An antibody Fv against a helix-turn-helix protein

The surface this antibody Fv covers is a largely helical face, with its connecting loops, of a helix-turn-helix domain-containing protein from Bacteroidota. It mixes aromatic rings with polar and charged side chains.

Target sequence: MNHLNRAVKEATGKPTTVHIAERIIGEAKALLHHTSWSTAEIAYSLGFEYPTYFNNFFKKHTGTTPLAFRKAT

Starting design: VH: EVQLVESGGGLVQPGGSLRLSCAASGYTFTLRIQHWVRQAPGKGLEWVGMIGPRNGETRFNPNFKDRFTISADTSKNTAYLQMNSLRAEDTAVYYCATSEEDYYYFQYWGQGTLVTVSS VL: DIQMTQSPSSLSASVGDRVTITCKSSQSLVSPYSDDNNLAWYQQKPGKAPKLLIYWADTLESGVPSRFSGSGSGTDFTLTISSLQPEDFATYYCQQYLEYPLTFGQGTKVEIK

The predicted pose of the binder on its target:
Amino acid sequence: MNHLNRAVKEATGKPTTVHIAERIIGEAKALLHHTSWSTAEIAYSLGFEYPTYFNNFFKKHTGTTPLAFRKAT
Amino acid sequence: EVQLVESGGGLVQPGGSLRLSCAASGYTFTLRIQHWVRQAPGKGLEWVGMIGPRNGETRFNPNFKDRFTISADTSKNTAYLQMNSLRAEDTAVYYCATSEEDYYYFQYWGQGTLVTVSS
Amino acid sequence: DIQMTQSPSSLSASVGDRVTITCKSSQSLVSPYSDDNNLAWYQQKPGKAPKLLIYWADTLESGVPSRFSGSGSGTDFTLTISSLQPEDFATYYCQQYLEYPLTFGQGTKVEIK
Repeated sequence: MNHLNRAVKEATGKPTTVHIAERIIGEAKALLHHTSWSTAEIAYSLGFEYPTYFNNFFKKHTGTTPLAFRKAT
Repeated sequence: EVQLVESGGGLVQPGGSLRLSCAASGYTFTLRIQHWVRQAPGKGLEWVGMIGPRNGETRFNPNFKDRFTISADTSKNTAYLQMNSLRAEDTAVYYCATSEEDYYYFQYWGQGTLVTVSS
Repeated sequence: DIQMTQSPSSLSASVGDRVTITCKSSQSLVSPYSDDNNLAWYQQKPGKAPKLLIYWADTLESGVPSRFSGSGSGTDFTLTISSLQPEDFATYYCQQYLEYPLTFGQGTKVEIK
């Protein structure tokens, strides 16, 4: 199991989870800009079981909450 | 100034029904979640449920999901709690409260309305 | 459901005392995706609605006096009042907002000695 993650990290210089997180954040930002969906609807569409998990994830990776991000743009 | 004003509390017999209202002002209603929280006399706080007014999505404490419903009228900035099949243990002060859409802690609360279910 | 247990249920204290209230959750209040603790503290005086004091376990709400502080992480949390004032005699509640249903501790009553 760790051999794949180790190999990807060496090839890219980033952990595999960083690549996945960057993709999810990019999709989340697009949904926040282009839809009127609630943050809960966005969270479910991205595969989060609880909206709070998505909201925490987004804040950790962007420094701002989904709602604050949407208001600023 | 943010204000939440509950109304509709009163005395009701067991098995009866009652609808509570929460009139909101001082914020954009569609950008916040409306919650109901109750407190039985001399007891702690119990979350009843919530509604997101843009999409009408609701969530309930499982203790209430078959007896209570939550709705909202965005044209009136008002949330409602419909309570059915009331029991003596439902006697409580019912508060409305609001949170941001992203996180569910309650910065603003109403004054509460008392519901008494007398047997 | 996440159960919240406060300790003590009540305490008596004098003006100027340091007061500590604990809150324990049945599971971690940190989501798998962040380091933030999804915990709030409220103050409630008789006949009044609760008032938000602290969120994210340690962040003071605007307008709350600096004698209030929150600490802890995971499952164990503490509310501290560094020098109790007459207006601080009230009941205090912790609340988790990580998962549905949202749940509160049973409350801690702080009384004048």

Numbering is sequential along each chain. All structures and outcomes here are computed predictions, not laboratory measurements. Each variant is built on and compared with the baseline, the best design so far. The first baseline, the starting design, cannot be placed reliably on the target.

1. Q: What do heavy-chain N55R in CDR-H2 and F106L in CDR-H3 do? A: Predicted binding is about the same, so the baseline stays. Neither design docks convincingly, leaving no contacts to interpret.

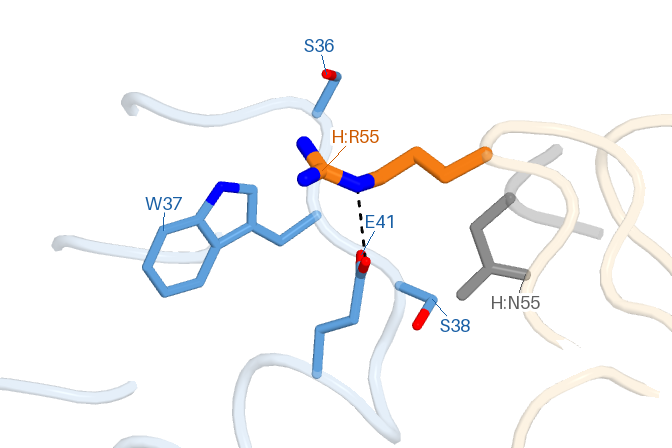
Heavy-chain N55R, with the old side chain gray, the new one orange, and target S36, W37, S38 and E41 blue. Here and below, any dashes link polar atoms that lie close in one sampled model; the text goes by what most predictions agree on, which may be fewer bonds.

2. Q: What about heavy-chain D102T in CDR-H3 with light-chain N38S in CDR-L1? A: This variant is predicted to bind more weakly. It gives up a negative charge and an amide, but their partners, if any, are uncertain.

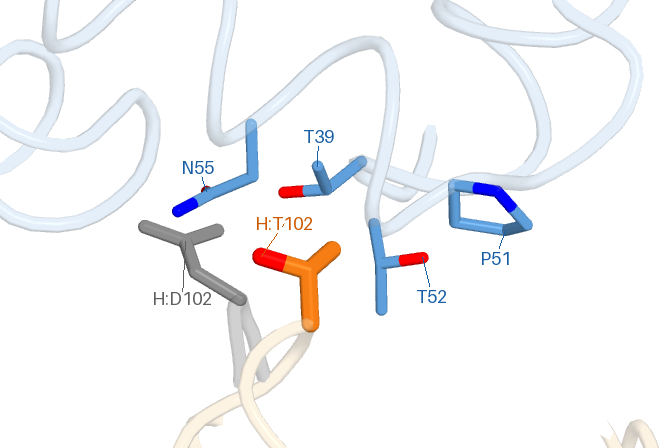
Heavy-chain D102T near target T39, P51, T52 and N55, with the old binder overlaid on the new pose.

3. Q: Suppose CDR-H3 gains a ring through heavy-chain E101Y while CDR-L2 sheds one through light-chain W56Q? A: The pair is predicted to bind more weakly. With no dependable placement, the cause stays open.

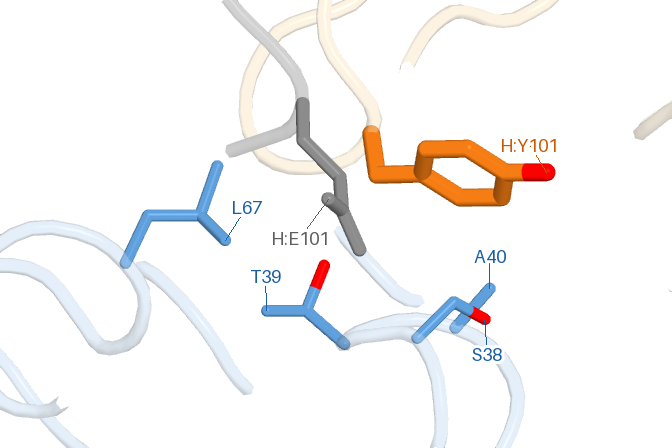
Heavy-chain E101Y with target S38, T39, A40 and L67.

4. Q: How does light-chain Y33I, in CDR-L1, fare alone? A: It is predicted to bind more weakly. A smaller, branched side chain replaces the aromatic ring, which may therefore matter, though no trustworthy contacts show why.

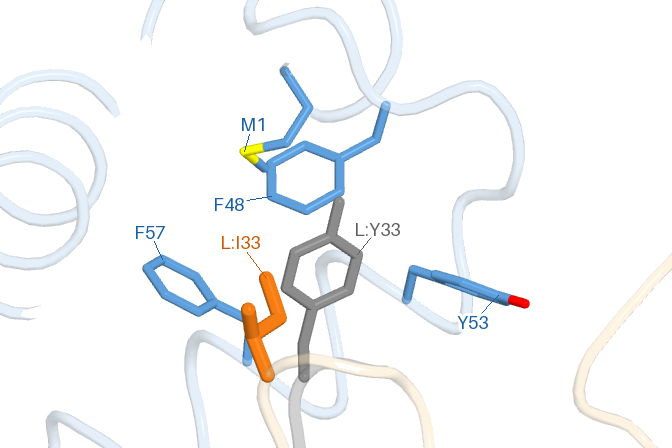
Light-chain Y33I with target M1, F48, Y53 and F57.

5. Q: What follows from heavy-chain R54K in CDR-H2, plus light-chain D36G in CDR-L1 and E99D in CDR-L3? A: The Fv is predicted to bind more weakly. Two changes preserve charge and one removes it, but the docking is too uncertain to explain the loss.

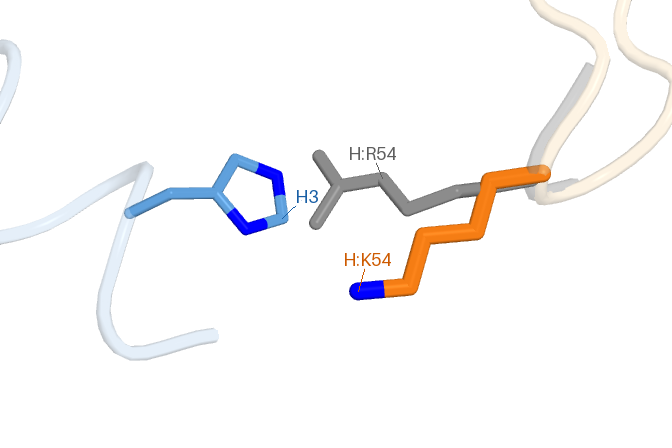
Heavy-chain R54K and target residue H3, with the old binder overlaid on the new pose.

6. Q: And light-chain P32I with S34Q, both in CDR-L1? A: This design is predicted to bind more weakly. The loop loses a rigid proline and gains bulk, while its position remains unresolved.

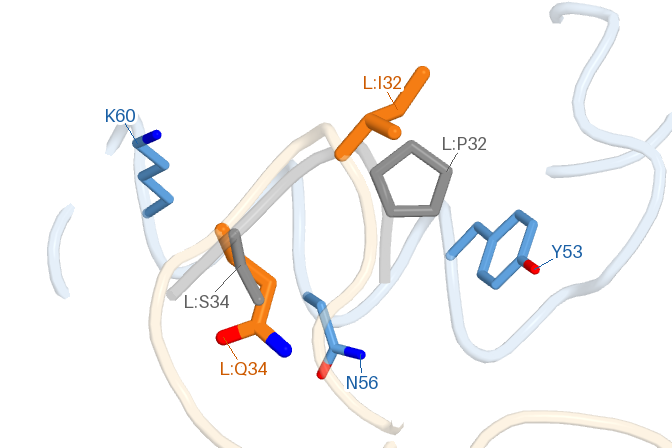
Light-chain S34Q and P32I with target Y53, N56 and K60.

7. Q: What does light-chain Y33W do by itself? A: The variant is predicted to bind far more tightly and becomes the baseline. The Fv now docks in a defined way, with the tryptophan against target F57 and H61. Since isoleucine did worse than tyrosine here, a broad aromatic face probably matters more than hydrophobicity alone.

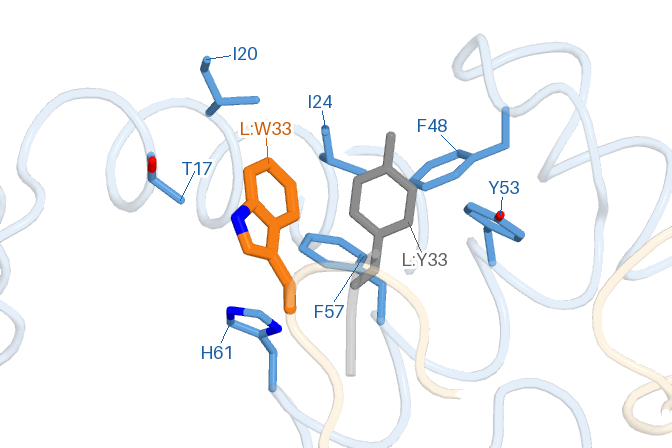
Light-chain Y33W with target residues including F48, Y53, F57 and H61.

8. Q: What happens with heavy-chain L31E in CDR-H1 and light-chain S34G? A: The result is predicted to bind more tightly, and both changes carry forward. The leucine had no consistent partner, whereas glutamate forms a salt bridge with target K71. The serine rested on target N56; glycine only grazes N56 and K60, while neighbouring light-chain W33 gains target T16 and Y53. Glycine may let that ring settle, but either change could be responsible.

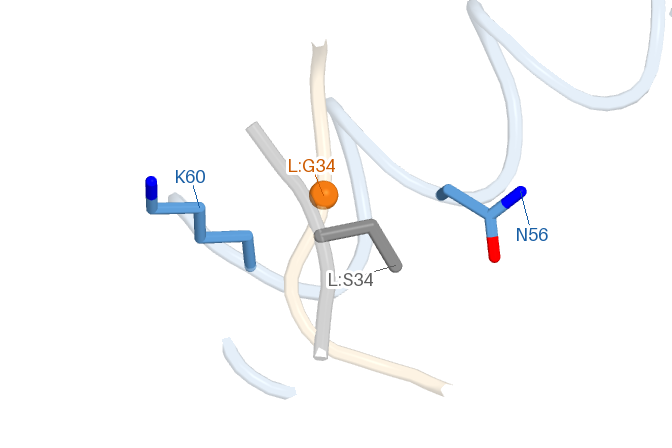
Light-chain S34G with target N56 and K60.

9. Q: What if light-chain G34D and, in CDR-L3, Y97R add charges? A: The Fv is predicted to bind far more weakly and loses its defined placement. Both old residues made only glancing contact, the tyrosine with target T52. Perhaps these sites cannot accommodate a charged group.

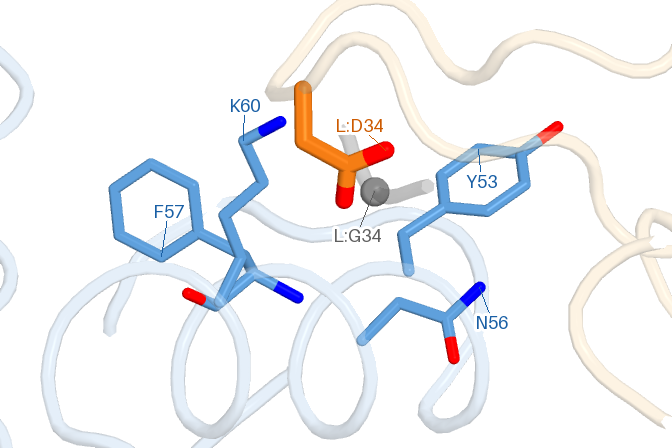
Light-chain G34D with target Y53, N56, F57 and K60.

10. Q: How about heavy-chain E31T and, in CDR-H3, Y103S, with light-chain G34T? A: This combination is predicted to bind far more weakly, and no reliable docking remains. It removes the acid paired with target K71 and a tyrosine that lay against target N55 and T65 and hydrogen-bonded to the backbone of N55 and N56. Branched threonine may also crowd CDR-L1.

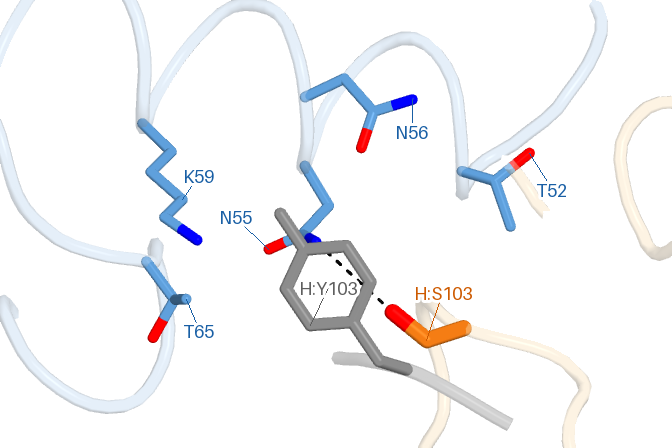
Heavy-chain Y103S with target T52, N55, N56, K59 and T65.

11. Q: What comes of light-chain D36E with L98V in CDR-L3? A: The variant is predicted to bind more weakly. The longer acid keeps the salt bridge to target K59. Valine still touches target Y53, but the backbone hydrogen bond to target T52 passes to light-chain Y97, and heavy-chain Y104 leaves T52. A poorer fit around that threonine is one possible cause.

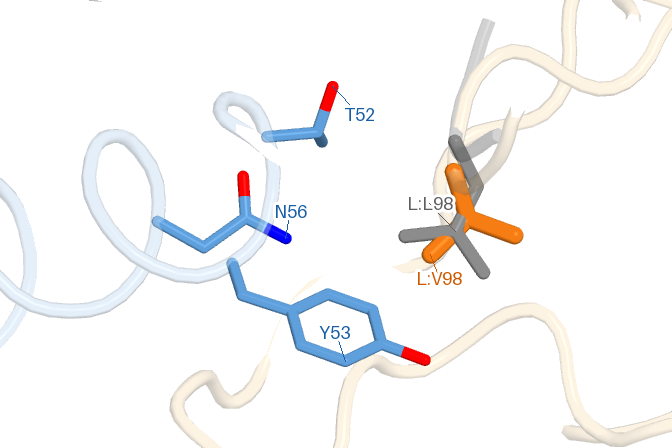
Light-chain L98V with target T52, Y53 and N56.

12. Q: Where do heavy-chain E31D and D102W lead? A: The design is predicted to bind far more weakly, and its placement becomes uncertain. Heavy-chain D102 had hydrogen-bonded to target T39, T65 and the backbone of L67, a polar niche that bulky tryptophan probably fits badly. Shortening the acid that reached target K71 may contribute.

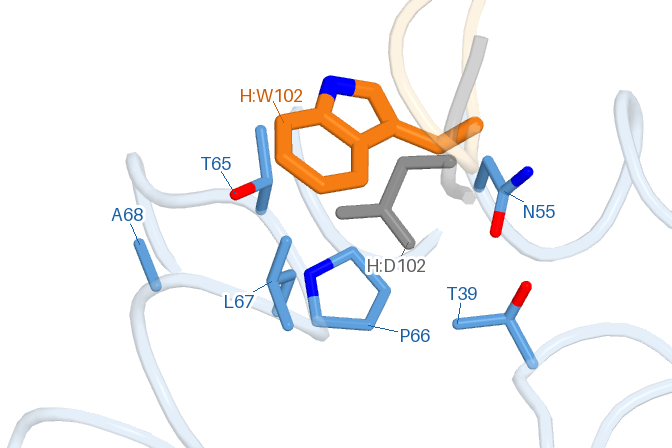
Heavy-chain D102W with target T39, N55, T65, P66, L67 and A68.

13. Q: What about heavy-chain E57D in CDR-H2 with light-chain Y100W in CDR-L3? A: Predicted to bind more tightly, this becomes the baseline. The tyrosine lay on target P51; tryptophan keeps that contact, adds target Y50 and hydrogen-bonds to target Y44. The heavy-chain acid, formerly brushing target A40 and Y44, now sits near the like charge of target E41, so the larger ring seems the likelier contributor. The gain comes despite heavy-chain E31 losing its salt bridge.

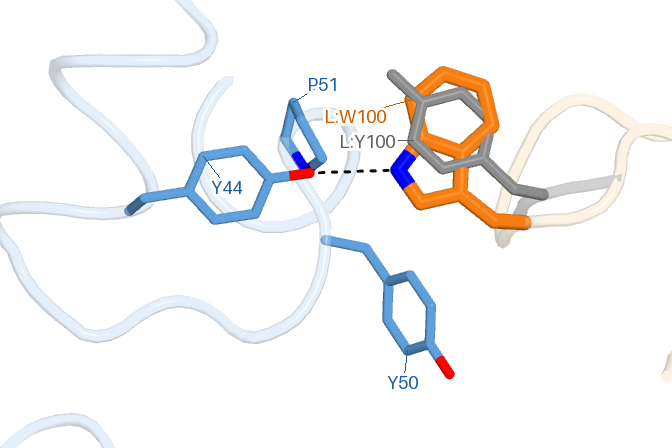
Light-chain Y100W with target Y44, Y50 and P51.

14. Q: What do heavy-chain D57L and Y103E do alongside light-chain S31G in CDR-L1? A: The Fv is predicted to bind more tightly, and all three are kept. Leucine removes the charge near target E41 and rests on target Y44, plausibly a better match. The other sites give up contact: glutamate loses the tyrosine's hold on target N55 and only skims T65, while glycine leaves target Y53 and just reaches N56. Their separate effects are unknown.

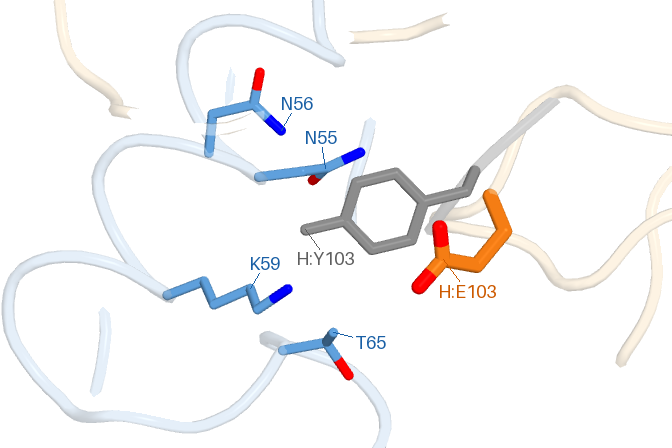
Heavy-chain Y103E with target N55, N56, K59 and T65.

15. Q: Suppose heavy-chain Y104R, in CDR-H3, joins light-chain G34F? A: That variant is predicted to bind far more weakly, with no convincing placement. A charge replaces the ring on target P51, and a large ring replaces the glycine beside target N56 and K60. Lost packing or crowding could each explain it.

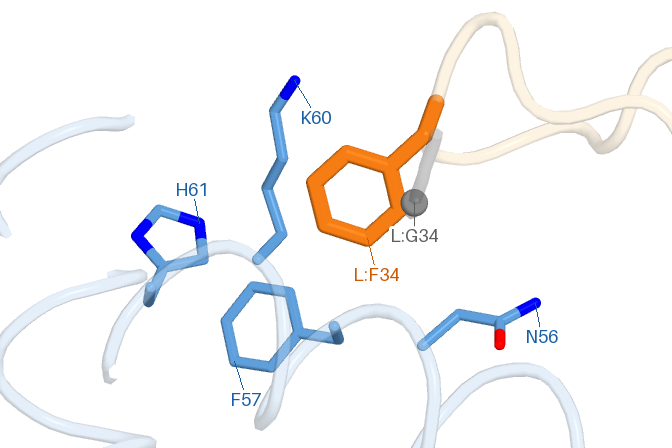
Light-chain G34F with target N56, F57, K60 and H61.

16. Q: How do heavy-chain D102L and light-chain G31H fare? A: The pair is predicted to bind far more weakly, and the Fv shifts. Leucine touches target T39, P51 and N55 but loses the aspartate's hydrogen bonds to target N55, T65 and L67. Histidine, unlike glycine, lies against target Y53 and N56. The new packing apparently cannot replace the polar network.

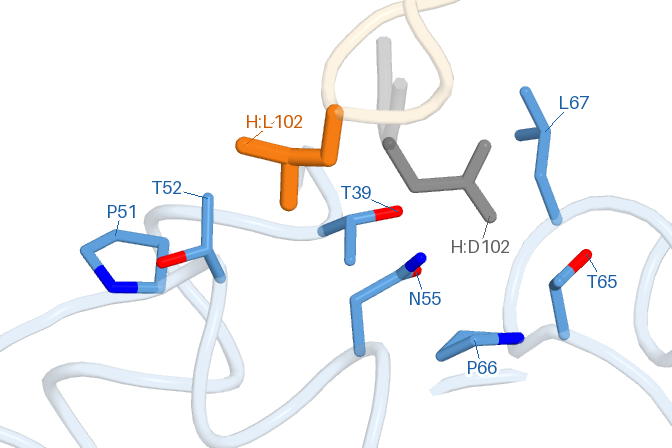
Heavy-chain D102L with target residues including T39, P51, N55, T65 and L67.

17. Q: What is the effect of heavy-chain R54K with E101Q? A: The design is predicted to bind far more weakly. Arginine rested on target S38, whereas lysine merely brushes S36. Glutamine trades the glutamate's hydrogen bonds with target T39 for one to T65, and heavy-chain D102 loses its bonds to target T65 and L67. Even similar side chains can apparently unsettle a neighbour.

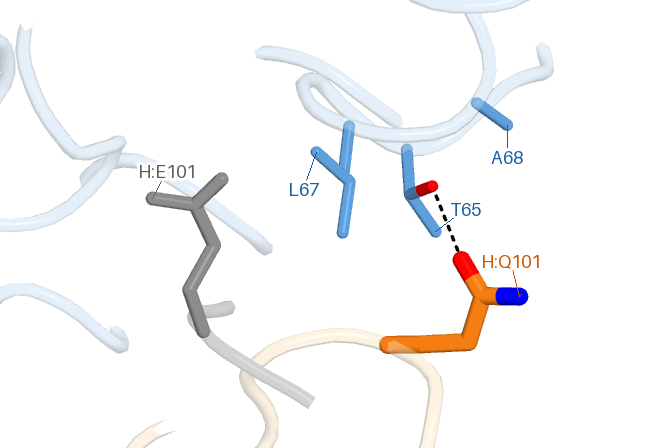
Heavy-chain E101Q near target T65, L67 and A68, with the old binder overlaid on the new pose.

18. Q: What about heavy-chain R54A and Y104W with light-chain N38Y? A: This variant is predicted to bind far more weakly. Alanine exchanges target S38 for W37 and E41, tryptophan adds target T52 to P51, and tyrosine adds target Y53 to T52 and N56. But the Fv moves, breaking hydrogen bonds from heavy-chain N55 to target E41 and heavy-chain E101 to target T39. Those losses may outweigh the added contacts.

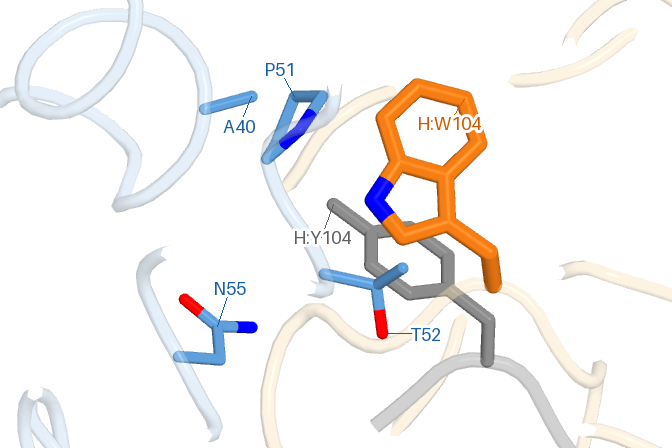
Heavy-chain Y104W with target A40, P51, T52 and N55.

The best design is variant 14, predicted to bind far more tightly than the start, with a confidently modelled interface. It carries heavy-chain L31E, E57L and Y103E, and light-chain S31G, Y33W, S34G and Y100W.

Final design: VH: EVQLVESGGGLVQPGGSLRLSCAASGYTFTERIQHWVRQAPGKGLEWVGMIGPRNGLTRFNPNFKDRFTISADTSKNTAYLQMNSLRAEDTAVYYCATSEEDEYYFQYWGQGTLVTVSS VL: DIQMTQSPSSLSASVGDRVTITCKSSQSLVGPWGDDNNLAWYQQKPGKAPKLLIYWADTLESGVPSRFSGSGSGTDFTLTISSLQPEDFATYYCQQYLEWPLTFGQGTKVEIK

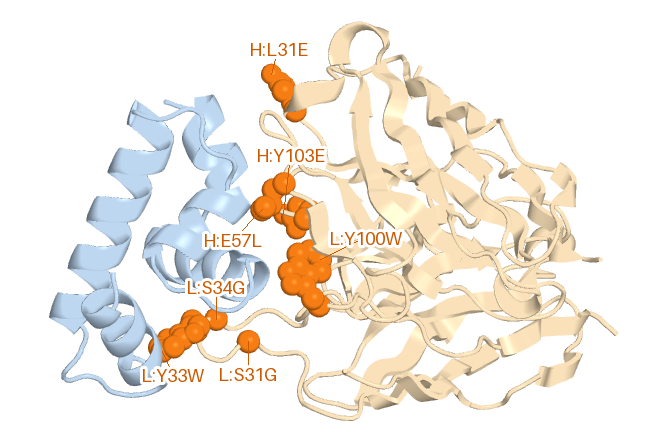
The final complex, with the target pale blue, the binder pale orange, and side chains that differ from the start as orange spheres.

So what does this target want? The predictions most clearly favor a large aromatic at light-chain 33, where tryptophan ends up against target V8, A11, F48, Y53 and F57. This is the only gain traced to a single change. Less certainly, they favor light-chain W100 on target Y50 and P51, nonpolar heavy-chain L57 on target Y44, and glycine at light-chain 34.

Around that packing, the predictions favor polar partners: heavy-chain E101 and D102 along target T39, T65 and L67, heavy-chain N55 at target E41, light-chain N38 at target N56, and acidic light-chain D35 and D36 opposite target K60 and K59. They disfavor variants that replace heavy-chain R54, E101, D102 or Y104, or put anything larger than serine at light-chain 34, although each such change came with others.